User: A tryptophan sits on a helix of my target, Defective in cullin neddylation protein, with a helical minibinder of 81 residues modelled against it.

The target: MGVDPSDVTLLVLAWAMGASKMGYLTHQEWETGAGRLGGASSAAELQKELQALFQALLGDIERFRDLHSFTHRFCREDPRRKNIDVNSAVVMLGLLFKPTWPAHASSLCEYFSGHKQLAQRGVSHDEWMMALQFCREILPDCSNFQDDGAWPVLLDDYVEWRRAKDGNA

The starting binder: SMLRLALRVMQFLVNLGQELAKRLGDKDVAKTVDDYKKQLEGLRKEAAKPGLSDKEKKEIQDRVQEAANKLMKFLFEVMLR

Modelled complex:
């Protein structure tokens, strides 16, 4: 309700600035951002540049993968924990995946939100990165999924959950 | 030019925060963003003074960057609630 697709520009800004952690940009990271952000003359033009940059990233899988990987690092709250909180994962999956994989974005967010183990342990970097690969390879209805050991257990279980929910089990 | 970029980034953050607060209907978020908006207005007035030395410009730039960092963190925390 409160988070809108345009809010992804905040994440894209942090990515372009090279932020290593939430809420802290070093002097060097500000200089990096100055080199990457265009010559916008106003906040409104900066908003447009960030929106255009996000659209460009959607069409460039290598750069989009970098943004996706950055998001996991950026959302780590405790430096002693490698996993990100499941609520953070749900918000960010919705922002990142909805434009290209709206069905997977909706269903993965629903599945993660109800997942008791993820609520306790969080989402690992490997699970996070494999979710991107999953959305790229697996059809929206999961009809081409093969349980051949290539995917993390979380995503095997997600497909079983989808098939039970959709009545295709 | 770094000072101008920092001011532009902070204004972008204020604008985004105002829209987020409106969509949430959250008066505490709106108040916090408004405080940053007022801080930004003051920093713009300082930056607009004629005759600023390079050292004075750098000091203003540092204060804008610190405020922008804090506002950015706050907005992410609100988004991830």
């Amino acid at each position: 309700m409160g988070v809108d697709p345009s809010d992804v520009t905040l994440l894209v800004l942090a990515w372009a600035m090279g932020a290593s952690k939430m809420g802290y940009l070093t002097h060097q990271e500000w200089e990096t951002g100055a080199g990457r952000l265009g010559g916008a003359s106003s906040a409104a033009e900066l908003q447009k540049e960030l929106q255009a940059l996000f659209q460009a990233l959607l069409g460039d899988i290598e750069r989009f993968r970098d943004l996706h990987s950055f998001t996991h690092r950026f959302c780590r709250e405790d430096p002693r924990r490698k996993n990100i909180d499941v609520n953070s994962a749900v918000v960010m999956l919705g922002l990142l995946f909805k434009p290209t994989w709206p069905a997977h974005a909706s269903s993965l967010c629903e599945y993660f939100s109800g997942h008791k183990q993820l609520a306790q342990r969080g989402v690992s970097h490997d699970e996070w990165m494999m979710a991107l690969q999953f959305c790229r390879e697996i059809l929206p209805d999961c009809s081409n999924f093969q349980d051949d050991g290539a995917w993390p257990v979380l995503l095997d279980d997600y497909v079983e959950w989808r098939r039970a929910k959709d009545g295709n089990a | 030019s770094m000072l101008r970029l920092a001011l532009r980034v902070m204004q972008f953050l204020v604008n985004l925060g105002q829209e987020l607060a409106k969509r949430l209907g959250d008066k505490d978020v709106a108040k916090t963003v408004d405080d940053y908006k007022k801080q930004l207005e003051g920093l713009r007035k300082e930056a607009a003074k004629p005759g600023l030395s390079d050292k004075e410009k750098k000091e203003i730039q540092d204060r804008v960057q610190e405020a922008a960092n804090k506002l950015m963190k706050f907005l992410f925390e609100v988004m991830l609630r």

Model: That is the target's Trp30. All structures and binding effects here are computed, and would need confirming by experiment.

User: Val9, in the binder's first helix, rests against that tryptophan. What's the verdict on Val9 to Trp?

Model: Unfavorable: much weaker predicted binding, with no reliable pose. A bulky indole probably cannot fit where valine did.

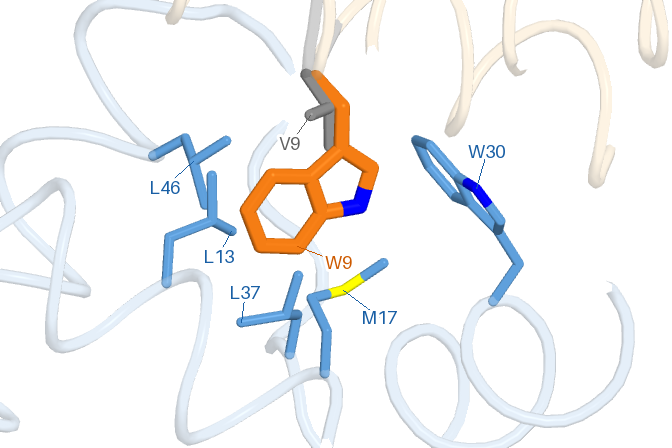
Val9 to Trp, laid onto the earlier pose near target Met17, Trp30 and Leu37, with the old side chain gray, the new one orange and target residues blue. These views use one predicted model apiece and draw its polar contacts as dashes; the text counts only contacts that most of the models share.

User: Gln65, in the third helix, also touches target Trp30. Does Gln65 to Leu leave binding unchanged?

Model: No, predicted binding drops sharply, and the mutant has no dependable placement. Leucine's branched shape or lack of a polar group might matter, but the contacts don't say.

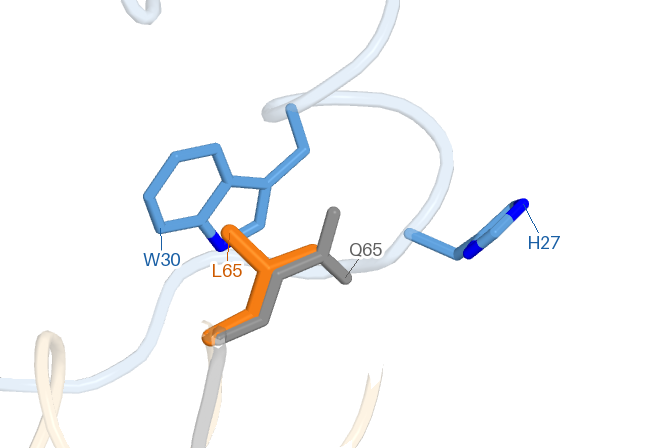
Gln65 to Leu, laid onto the earlier pose beside target His27 and Trp30.

User: Binder Leu5, in the first helix, meets target Ala34. What happens to affinity with Leu5 to Phe?

Model: Predicted affinity rises, making this the current lead. The ring lies against target Met17, Trp30, Gly33, Ala34, Leu37 and Gly38, a largely nonpolar patch that suits it. Binder Leu16 also gains target Ser6, and binder Arg23 forms a salt bridge with target Asp4, so the ring's packing may not be the cause.

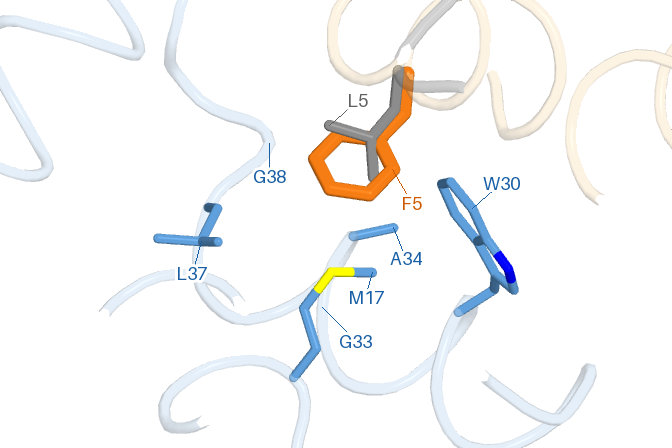
Leu5 to Phe among target Met17, Trp30, Ala34 and Leu37.

User: Met79, near the binder's end, contacts target Asp7 and Met92. How does Met79 to Arg fare?

Model: No real change is predicted, so methionine stays. Arginine makes a salt bridge with target Asp7, hydrogen-bonds to the Gly2 backbone and touches Val91. It gives up Met92, while binder Ala6 leaves target Trp30, so gains and losses may cancel.

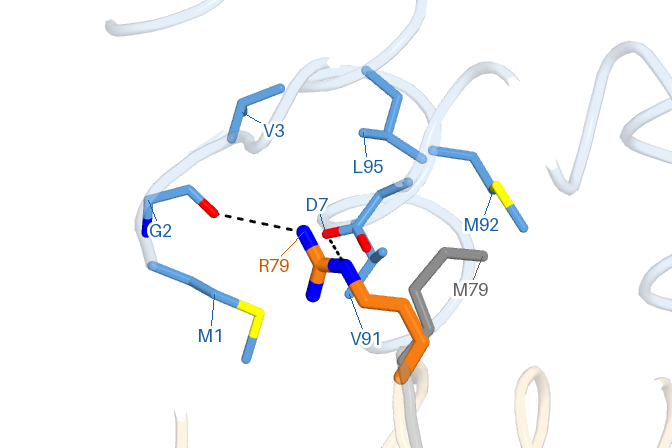
Met79 to Arg near target Gly2, Asp7, Val91 and Met92.

User: Binder Asn69, in the third helix, touches target Leu25 and hydrogen-bonds to its backbone and to Trp30. Is binding the same after Asn69 to Leu?

Model: No, computed binding goes far down. The binder adopts a different pose, with the leucine against target Thr9, Ala43, Leu46 and Gln47. Leucine is similar in size, but its side chain cannot hydrogen-bond, which suggests those bonds hold the helix in position.

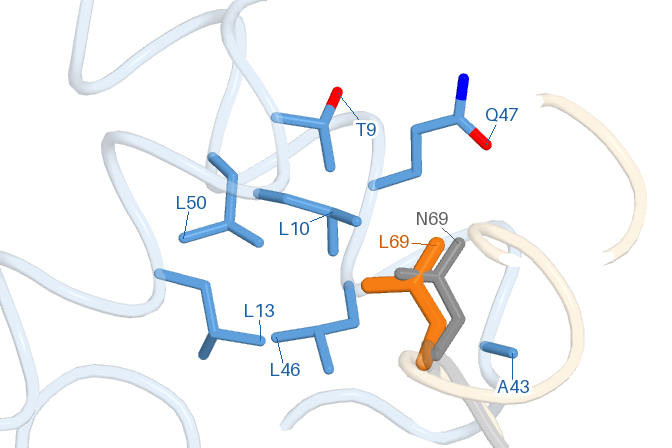
Asn69 to Leu, with the old binder laid onto the new pose near target Thr9, Ala43, Leu46 and Gln47.

User: One turn along, binder Met72 reaches target Leu13, Gly23 and Leu25. What does Met72 to Thr do to affinity?

Model: Predicted affinity falls steeply, and no trustworthy pose emerges. Threonine is short and polar, and probably cannot span the nonpolar space that methionine fills.

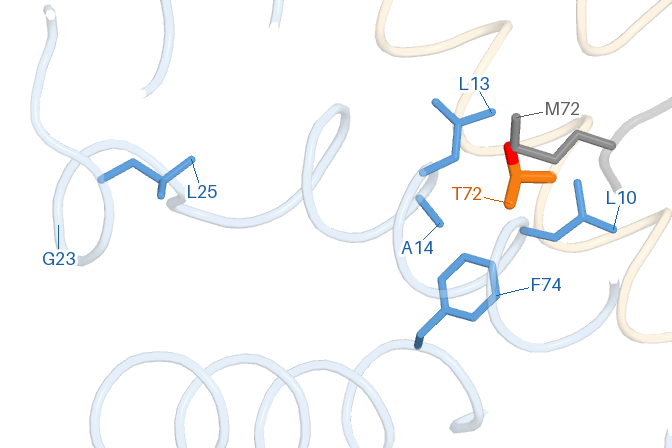
Met72 to Thr near target Leu13, Gly23 and Leu25.

User: Binder Phe76, another turn on, nestles among target Leu10, Leu11, Ala14, Met22, Phe74 and Met92. What's the verdict on Phe76 to Asn?

Model: Unfavorable: far weaker binding is expected. Asparagine keeps only Met22. Binder Met72 picks up target Leu10, but the first helix loses contacts, including the Asp4 salt bridge. A small amide likely leaves this hydrophobic pocket underfilled.

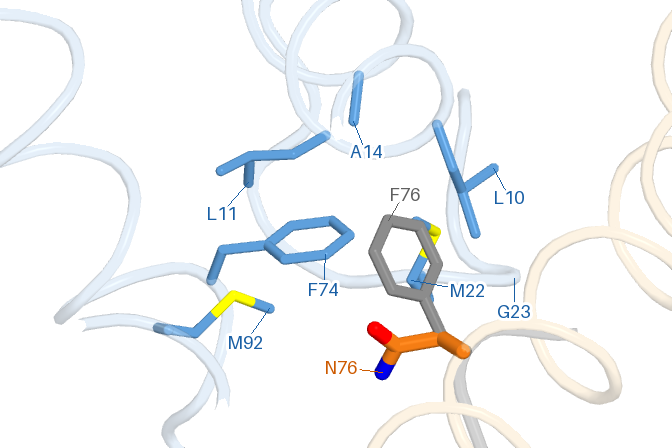
Phe76 to Asn amid target Leu10, Leu11, Met22, Phe74 and Met92.

User: Binder Ala68, in the third helix, sits against target Trp30. Does Ala68 to Ser leave binding unchanged?

Model: Yes, essentially, in the prediction, so alanine stays. Serine still touches Trp30, presumably because it is barely larger. Contacts shift elsewhere, including loss of the Asp4 salt bridge, at no clear cost.

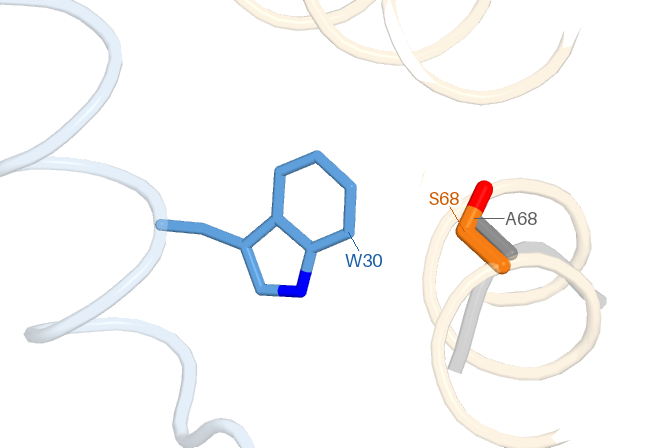
Ala68 to Ser beside target Trp30.

User: With that same alanine against Trp30, what happens to affinity on swapping Ala68 to Glu?

Model: Modelled affinity falls a long way. Glutamate finds no lasting partner, and binder Asn69 loses both its Trp30 hydrogen bond and its packing against Leu25. Since serine is tolerated, length or charge is the likely problem.

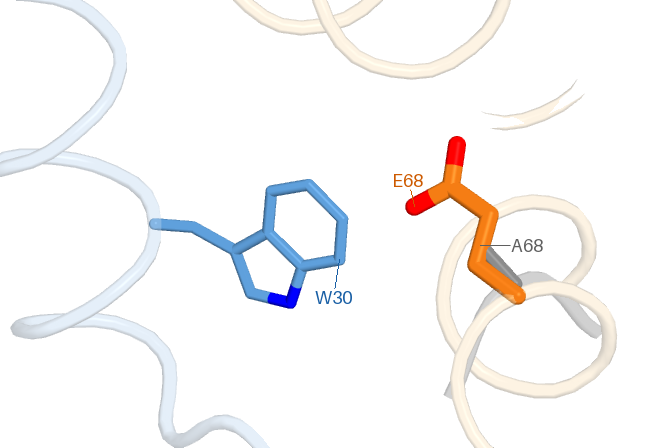
Ala68 to Glu beside target Trp30.

User: The current lead's Phe5 covers the target patch around Met17, Ala34 and Leu37. What's the verdict on Phe5 to Gln?

Model: Indifferent: predicted binding is about the same, and phenylalanine stays. Glutamine touches only Ala34, and the Ser6 contact and Asp4 salt bridge vanish, while binder Leu24 and Leu80 gain target Gly2 and Met92. The ring thus seems dispensable, and its packing alone doesn't explain its advantage over leucine.

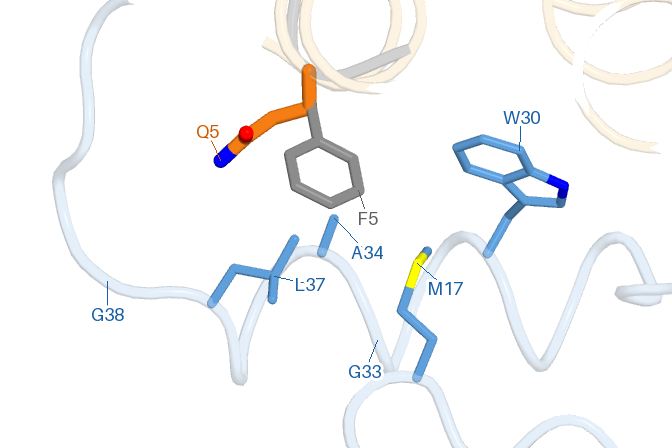
Phe5 to Gln near target Met17, Trp30, Ala34 and Leu37.

User: Binder Lys58, in the third helix, only grazes target His27. Is binding unaffected by Lys58 to Glu?

Model: No, predicted binding goes up, and this mutant becomes the current lead, keeping Phe5. Glutamate makes no persistent target contact, though distant binder Leu80 gains target Met92. Reversing the charge might help electrostatically, but the contacts offer no clear explanation.

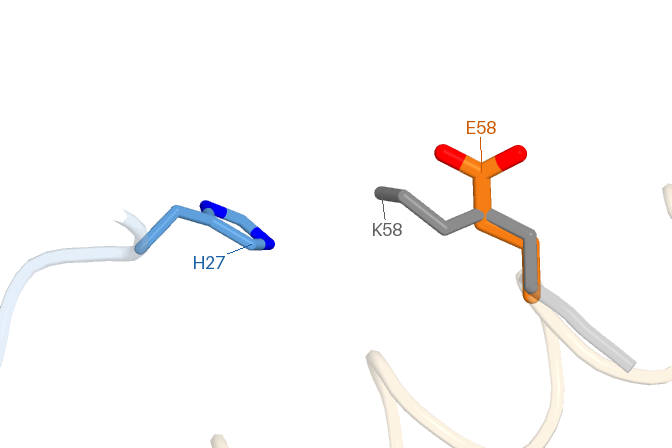
Lys58 to Glu near target His27.

User: Binder Gln65 still leans on target Trp30. How does affinity respond to Gln65 to Trp?

Model: Predicted affinity holds steady, so glutamine remains. The indole touches target His27 as well as Trp30, while binder Met79 loses target Met92. Bulk alone therefore seems not to be leucine's problem. Glutamine and tryptophan both offer a flat group bearing an NH, which may suit this spot.

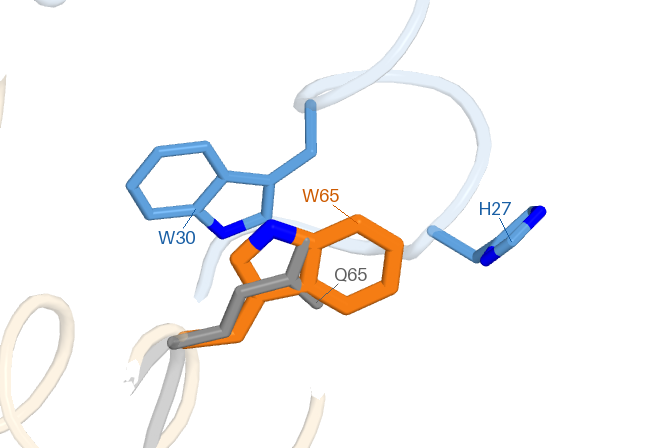
Gln65 to Trp beside target His27 and Trp30.

User: Binder Leu16, in the first helix, contacts target Ser6 and Leu10. What's the verdict on Leu16 to Val?

Model: Indifferent: little change in computed binding, and leucine is kept. The shorter valine just brushes Ser6, so leucine's contacts here appear to contribute little.

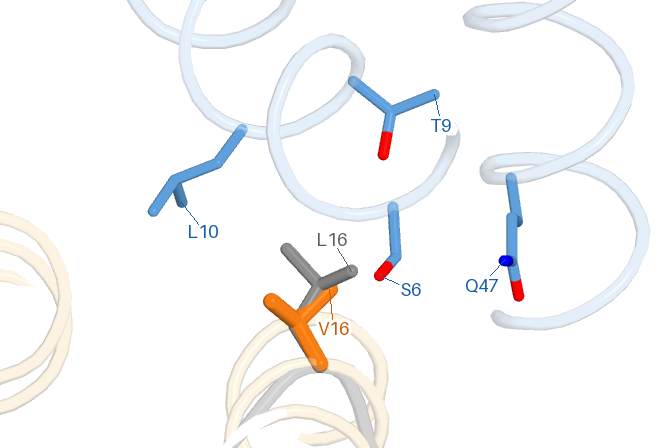
Leu16 to Val near target Ser6 and Leu10.

User: The binder's Leu13, one turn back, skims the target's Leu10 and Leu13. Does Leu13 to Asn leave binding unchanged?

Model: Yes, the prediction hardly moves, and the current lead stands. Asparagine skims the same residues, probably too lightly for its polarity to matter. Binder Phe12 and Leu75 gain target Leu10, while binder Met79 and Leu80 lose some packing, notably with target Met92.

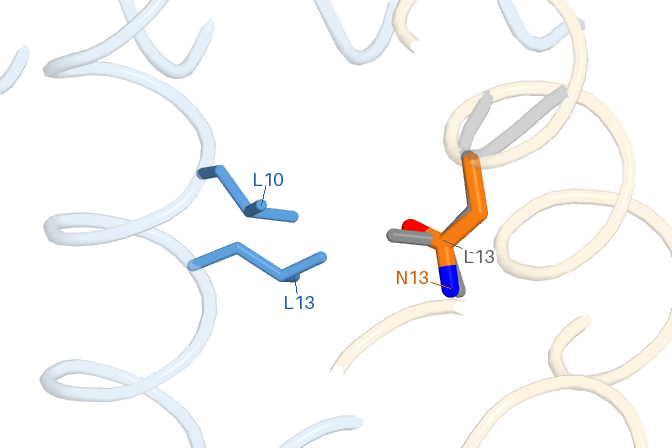
Binder Leu13 to Asn near target Leu10 and Leu13.

User: Binder Arg23, in the first helix, touches target Asp4 and forms a salt bridge with it. What happens to affinity with Arg23 to Asn?

Model: Expected affinity holds steady, so arginine stays. Asparagine hydrogen-bonds to Asp4 instead, suggesting that a neutral donor serves about as well as a charge.

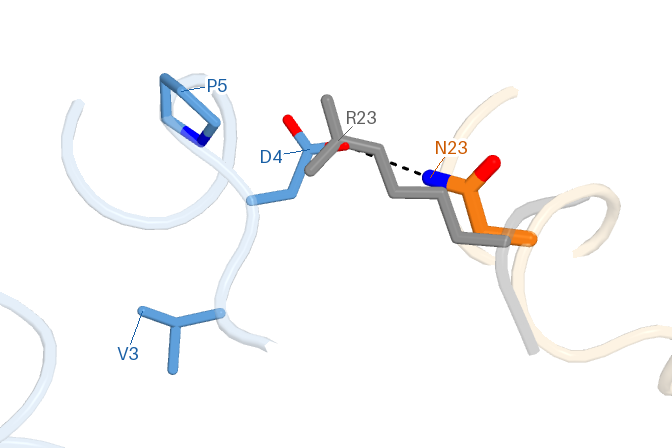
Arg23 to Asn near target Val3, Asp4 and Pro5.

User: Which design is best overall?

Model: The one carrying Leu5 to Phe and Lys58 to Glu. It is predicted to bind far better than the start, with a confidently modelled interface.

Its sequence: SMLRFALRVMQFLVNLGQELAKRLGDKDVAKTVDDYKKQLEGLRKEAAKPGLSDKEKEEIQDRVQEAANKLMKFLFEVMLR

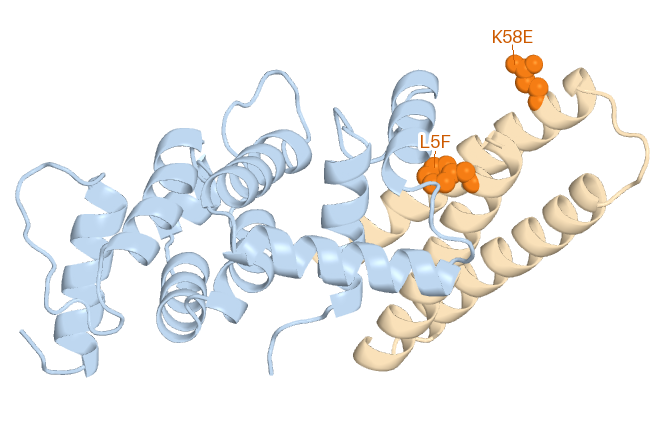
The final complex, with the target pale blue, the binder pale orange and the swapped side chains as orange spheres.

User: What does this target want from a binder?

Model: The predictions favor a third helix with a large hydrophobic side chain like Phe76 in the pocket by target Leu10, Met22 and Phe74, a long nonpolar one like Met72 by Leu25, and Asn69 hydrogen-bonding to Trp30 and the Leu25 backbone. Against target Trp30, they favor compact residues: valine at binder position 9, and alanine or serine at 68. Position 65 takes glutamine or tryptophan. Binder Met2, Arg8, Phe12 and Leu80 also line the interface, but no swap tests them.

Phenylalanine at binder position 5 and glutamate at 58 are favored, although glutamine does about as well at 5. Positions 13, 16, 23 and 79 tolerate the swaps tried, and an added salt bridge brings no automatic gain. The predictions argue against tryptophan at 9, glutamate at 68, leucine at 65 or 69, and small polar side chains at 72 or 76.